Substitutions in a minibinder against an aldehyde ferredoxin oxidoreductase domain protein

The target is an aldehyde ferredoxin oxidoreductase C-terminal domain-containing protein from metagenomes.

Target sequence: MGYINIEQLIEAAPDVISRGTLGDIKTSFGLAKHWAENCVLGKMVDSLLFVGQGIDDVVDEMAYAFKKGKIESEDYDAYISKLEEFQWGTVPRMVKDILPERCSCKLRKEE

Starting binder sequence: MAEKRTVAEVQRSLRELKAEAFGKHKSIIEDLIHGPPGPDSPEAREIRRLAREADAIVAEIYEVRRELKRALR

Structure prediction before any mutation:
Amino acid sequence: MGYINIEQLIEAAPDVISRGTLGDIKTSFGLAKHWAENCVLGKMVDSLLFVGQGIDDVVDEMAYAFKKGKIESEDYDAYISKLEEFQWGTVPRMVKDILPERCSCKLRKEE
Amino acid sequence: MAEKRTVAEVQRSLRELKAEAFGKHKSIIEDLIHGPPGPDSPEAREIRRLAREADAIVAEIYEVRRELKRALR
Repeated sequence: MGYINIEQLIEAAPDVISRGTLGDIKTSFGLAKHWAENCVLGKMVDSLLFVGQGIDDVVDEMAYAFKKGKIESEDYDAYISKLEEFQWGTVPRMVKDILPERCSCKLRKEE
Repeated sequence: MAEKRTVAEVQRSLRELKAEAFGKHKSIIEDLIHGPPGPDSPEAREIRRLAREADAIVAEIYEVRRELKRALR
């Protein structure tokens, strides 16, 4: 099952969304992936928190643009849906795919 | 008194719900990476409970998102 990836999420972003805000999400997601691949689990979780905060910032920018009539209802709904798919589909899938393969030594340290 | 929430109140509620859902997923991830729990263990029951709670919160997020859109118009 294919969830929207980070490149697709950024490419689909309405023009009203600042590139800096999108960049922050991309950076934080990349860091979360990096920390997962290296089994630095506390930093992975911290980076995932920043992904969520960046998404919240995009939602705020979307809400402002919608209030000002700068984005149509249909486009607002479509992108918010993509943001939620990313946060609750893509992000957990990335973690679940990486950790069992990269952290097996930690999973087996119990004996 | 009025029952309708302001845009600011709805935005804050949405952020709070997302933080709560993140917390549930964080706890699930932390339980899974400390080692696979036995299927009837307290840890496995906790993971299933957290997943159900997270799903319920995400459903609420969708409803609050619709409320936000209405409040903006």

All structures and binding outcomes described here are predictions, and none has been checked by experiment.

The first variant makes R15N+F22Y in the starting binder, which serves as the template. On the binder's first helix, Arg15 grazes target Asp56, and Phe22 rests against target Leu48 and Leu49. After these substitutions, the binder is predicted to lose affinity relative to the template. It cannot be placed reliably on the target. A hydroxyl may be unwelcome beside two leucines, but either substitution could be responsible.

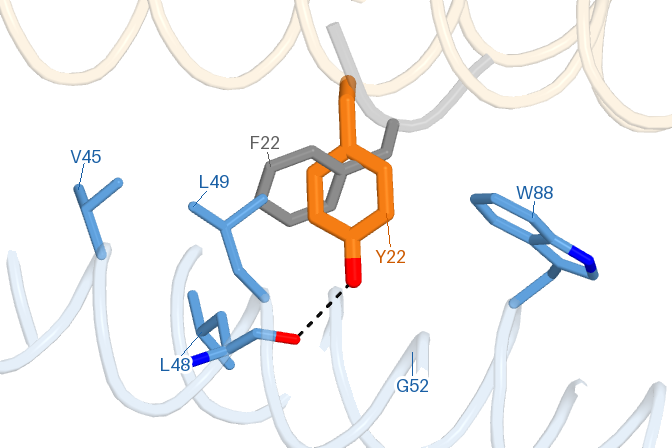
F22Y, with the old side chain in gray, the new one in orange, and target residues including Leu48 and Leu49 in blue. These views use one predicted model apiece and draw its polar contacts as dashes; a bond that most other predictions lack is treated as absent in the text.

V58I+K69H alters the second helix. Binder Val58 touches target Trp88, while binder Lys69 lies along target Phe66 and Tyr76, hydrogen-bonds to Ser73 and forms a salt bridge with Asp77. Predicted binding is worse than that of the template. No dependable complex emerges. Histidine, short and mostly neutral, probably cannot replace lysine's reach and charge, although its effect is not separated from that of V58I.

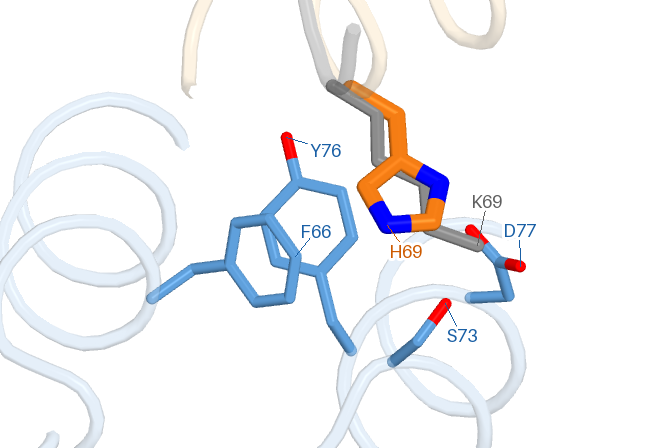
K69H beside target Phe66, Ser73, Tyr76 and Asp77.

K18Y replaces a first-helix lysine that forms a salt bridge with target Asp56. This substitution weakens modelled binding to the target. The tyrosine's contacts are uncertain, but losing the positive charge opposite an aspartate is a likely cause.

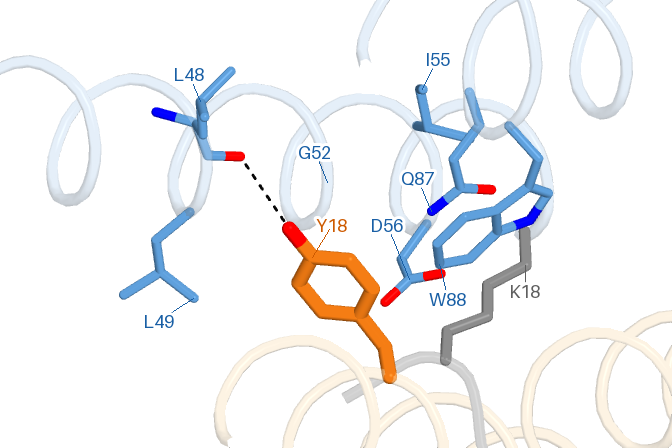
K18Y with nearby target residues, including Asp56, Gln87 and Trp88.

L68F+L72E changes the end of the second helix, where Leu68 brushes target Val59 and Tyr76, and Leu72 sits against target Ala63 and Phe66. In this variant, the computed interaction is weakened, and the binder's position is unresolved. A carboxylate may suit the nonpolar patch poorly, or the added ring may crowd the interface.

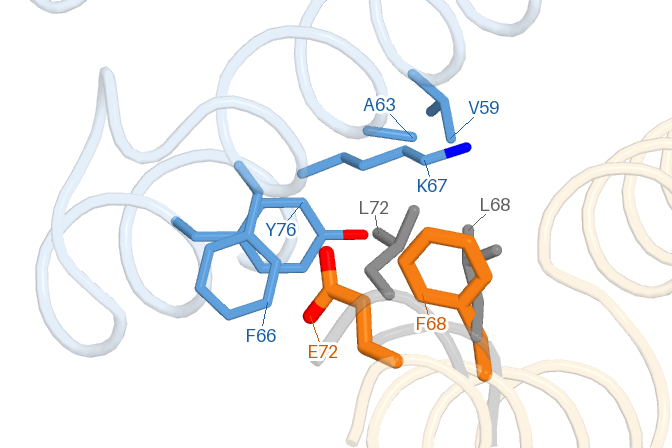
L68F+L72E laid onto the template's pose, near target Val59, Ala63, Phe66 and Tyr76.

L72F+R73K replaces the same leucine along with the binder's terminal Arg73, which has no lasting target contact. The binder is expected to show a loss in affinity relative to the template. Its placement is again uncertain. Since Arg73 contributes little visible contact, a plausible reading is that position 72 needs leucine's shape as well as its nonpolar character.

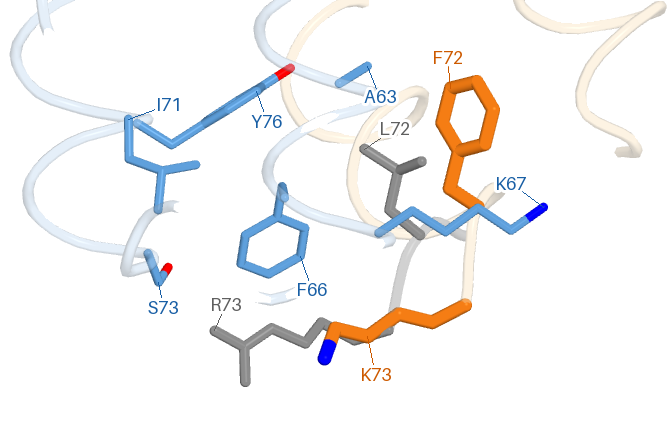
L72F+R73K near target Ala63, Phe66, Lys67 and Tyr76.

F22R+K69Y exchanges the binder's ring on target Leu48 and Leu49, together with the lysine paired with target Asp77. Modelled binding is worse than the template's, with no reliable pose. The pair brings a charge to a hydrophobic patch and removes one from a salt bridge, and either could be costly.

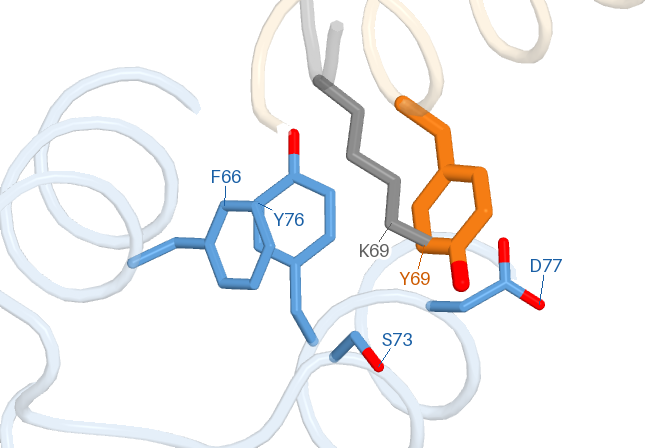
K69Y among target Phe66, Ser73, Tyr76 and Asp77.

K69R changes only the lysine that bonds to target Ser73 and Asp77. The substitution is predicted to weaken binding, and the new contacts cannot be assigned. Because arginine is also positive, charge alone appears insufficient. Lysine's slender chain and compact tip may fit where arginine, histidine and tyrosine do not.

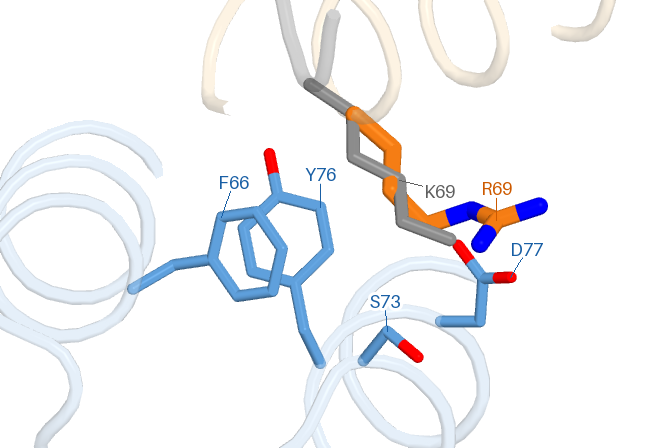
K69R facing target Phe66, Ser73, Tyr76 and Asp77.

I33F lies near the end of the first helix, where Ile33 touches target Leu41. In this variant, the predicted interaction is strengthened. Binder Phe33 keeps that contact and also reaches target Cys103 and Lys106. The wider contact may help in this setting, though it does not establish that a ring is required. The variant becomes the template.

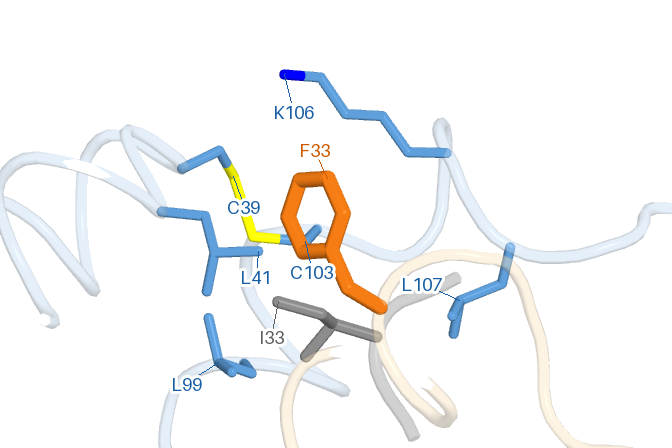
I33F with surrounding target residues, including Leu41, Cys103 and Lys106.

F22H+H34T replaces binder Phe22, here against target Val45, Leu48 and Leu49, and binder His34, which skims target Lys106 and Arg108. After these substitutions, the binder shows a large loss in computed affinity and has no settled position. H34T may contribute, but tyrosine, arginine and histidine at position 22 have all accompanied losses, suggesting that this patch prefers a wholly nonpolar partner.

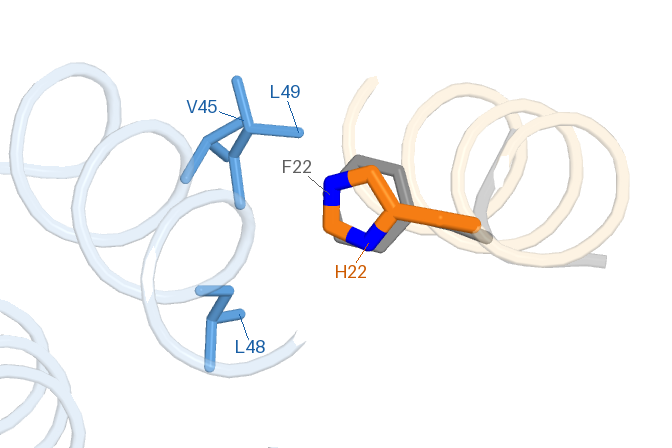
F22H opposite target Val45, Leu48 and Leu49.

R15H+K18R alters two basic residues on the first helix. In this template, Arg15 forms salt bridges with target Asp56 and Asp60, while Lys18 pairs with target Asp56 and touches Trp88. Predicted binding is better than that of the template. Binder His15 stays against target Asp56 and hydrogen-bonds to Asp60. Binder Arg18 keeps the lysine's partners and adds a salt bridge to target Glu84 and a hydrogen bond to Gln87. Elsewhere, binder Gln11 loses its hydrogen bond to target Asp60, and binder Phe22 leaves target Val45. Arginine's ability to engage several polar groups at once may outweigh these losses, although neither substitution is tested alone. Both are carried forward.

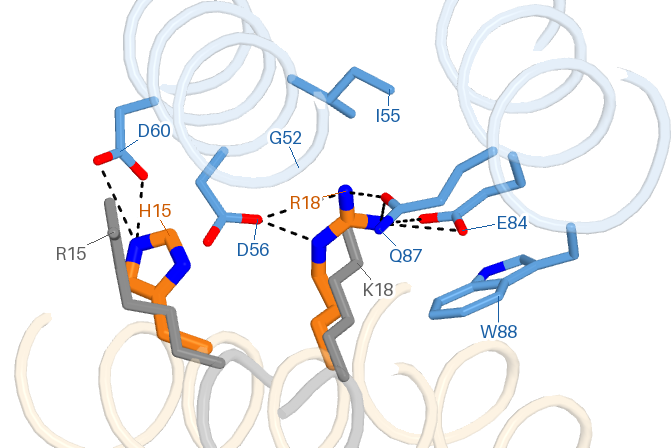
R15H+K18R with target Asp56, Asp60, Glu84, Gln87 and Trp88.

K26L replaces a first-helix lysine lying against target Val45. This substitution weakens predicted binding. Binder Leu26 meets target Leu48 and Leu49 instead, while binder Phe22 trades target Leu49 for Gly52, Gln87 and Trp88. Binder Arg18 and His25 lose contact with target Trp88 and Pro92, respectively. The leucine may compete for the patch that Phe22 already covers, so added hydrophobicity disturbs the existing fit.

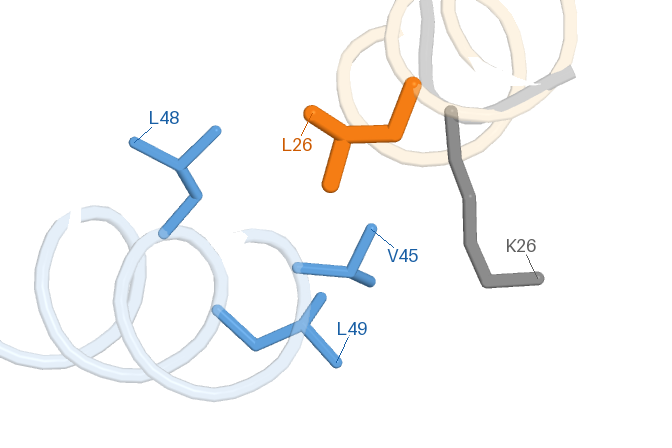
K26L beside target Val45, Leu48 and Leu49.

H15Q+L72E changes the histidine contacting target Asp56 and Asp60, and the leucine now touching target Ala63, Phe66 and Lys67. In this variant, the modelled interaction is greatly weakened, and no trustworthy pose results. Glutamate at position 72 again accompanies a loss, consistent with a need for nonpolar packing there, though H15Q may share the blame.

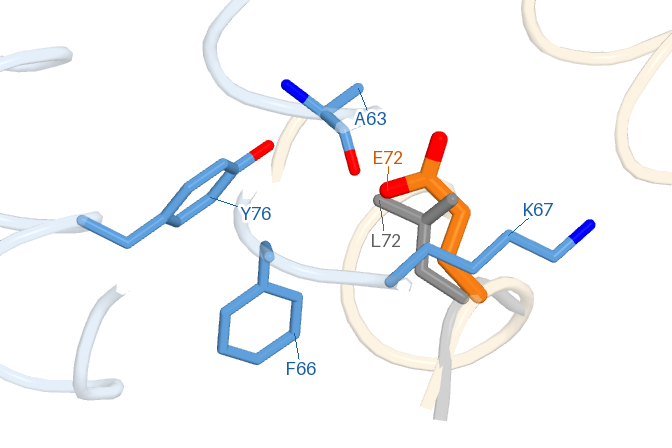
L72E laid onto the template's pose, with target Ala63, Phe66, Lys67 and Tyr76.

R65H+R73Q replaces Arg65 on the second helix, which lies against target Ile80 and Glu84, and the terminal Arg73, which now touches target Phe66. After these substitutions, the binder is predicted to show a large gain in affinity. Binder His65 retains both contacts, reaches target Val59 and hydrogen-bonds to Glu84, while binder Gln73 stays on target Phe66. Binder Arg18 also gains a hydrogen bond to the backbone of target Gly52, and binder Glu30 meets target Leu41. The compact histidine ring may suit this partly nonpolar, partly acidic site, but the gain belongs to the pair. Both enter the template.

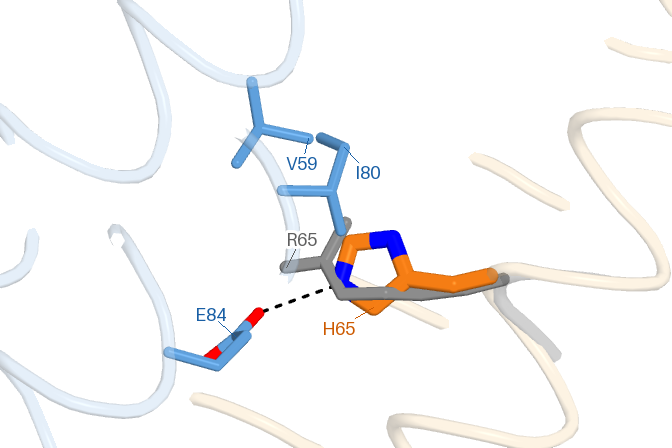
R65H among target Val59, Ile80 and Glu84.

H34Y replaces a histidine at the end of the first helix that touches target Leu107. Computed binding is on par with that of the template. Binder Tyr34 keeps this contact, makes a backbone hydrogen bond with target Arg108, and touches and hydrogen-bonds to target Glu111. The added contacts bring no evident benefit, perhaps because water competes for bonds at the interface edge. The template keeps His34.

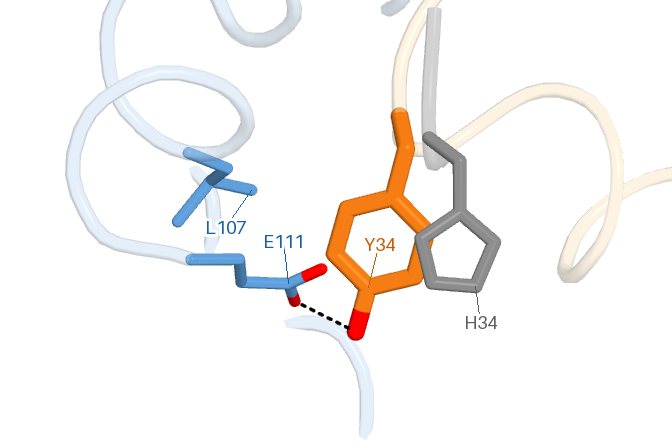
H34Y next to target Leu107 and Glu111.

H25I+L68V alters both helices. Binder His25 rests on target Trp88 and Pro92, whereas binder Leu68 makes only glancing contact with target Ala63 and Tyr76. The pair sharply weakens predicted binding. Neither new residue holds a contact with the target, and the binder shifts, separating its Glu30 from target Leu41 and its Phe33 from target Cys39. Losing the histidine ring against tryptophan seems the likelier cause, although L68V cannot be excluded.

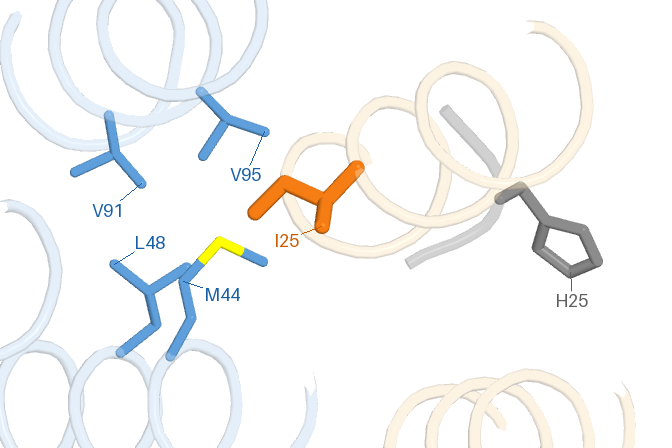
H25I with the template binder laid onto the variant's pose, near target Met44, Leu48, Val91 and Val95.

F33S removes the binder's ring that now contacts target Cys39, Leu41 and Cys103. In this variant, the predicted interaction is preserved. Binder Ser33 touches only target Leu41, which binder Glu30 no longer reaches, but binder Leu32 and Pro36 both gain contact with target Pro100. This repacking may compensate for the ring. Side-chain size alone therefore does not explain the results at position 33. The template keeps Phe33.

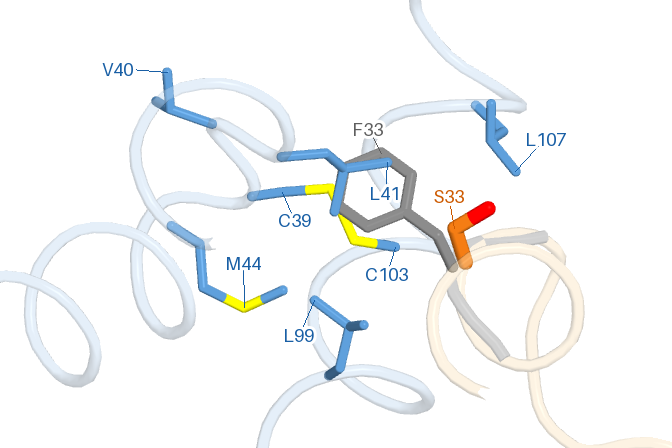
F33S with nearby target residues, including Cys39, Leu41 and Cys103.

The best design overall carries R15H+K18R+I33F+R65H+R73Q. Its interface is modelled with confidence, and it is predicted to bind far better than the starting binder.

Final sequence: MAEKRTVAEVQRSLHELRAEAFGKHKSIIEDLFHGPPGPDSPEAREIRRLAREADAIVAEIYEVHRELKRALQ

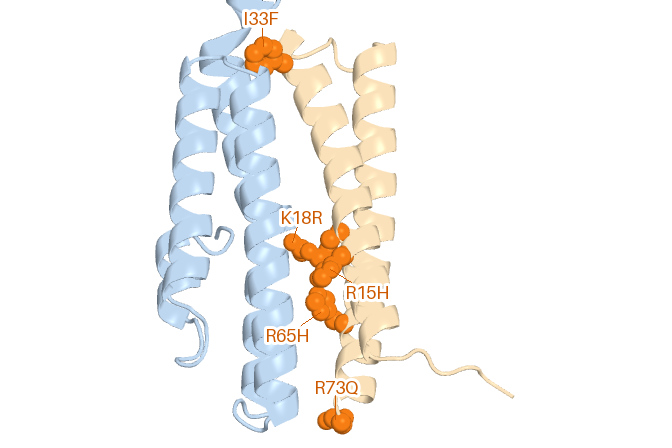
The final complex, with the target in pale blue, the binder in pale orange, and side chains that differ from the start as orange spheres.

The predictions favor a binder that covers this target's nonpolar patches and supplies polar partners for the acidic residues beside them. On the first helix, they favor a nonpolar Phe22 on target Leu48 and Leu49, the His25 ring on target Trp88 and Pro92, and the combination of His15 and a positive Arg18 facing target Asp56, Asp60 and Glu84. Binder Ala21, Val58 and Ile61 add nonpolar contact around target Trp88. On the second helix, they favor His65 by target Val59, Ile80 and Glu84 (introduced together with the terminal Gln73), lysine specifically at position 69 for target Ser73 and Asp77, and leucine at position 72 for target Ala63 and Phe66.

Binder positions 33 and 34 allow more freedom: phenylalanine improves on isoleucine at 33, yet the final template tolerates serine there, or tyrosine at 34. The predictions argue against tyrosine at 18, leucine at 26 and even the conservative arginine at 69. On the less direct evidence of paired substitutions, they also disfavor polar groups at 22, isoleucine at 25, and an acidic or aromatic side chain at 72.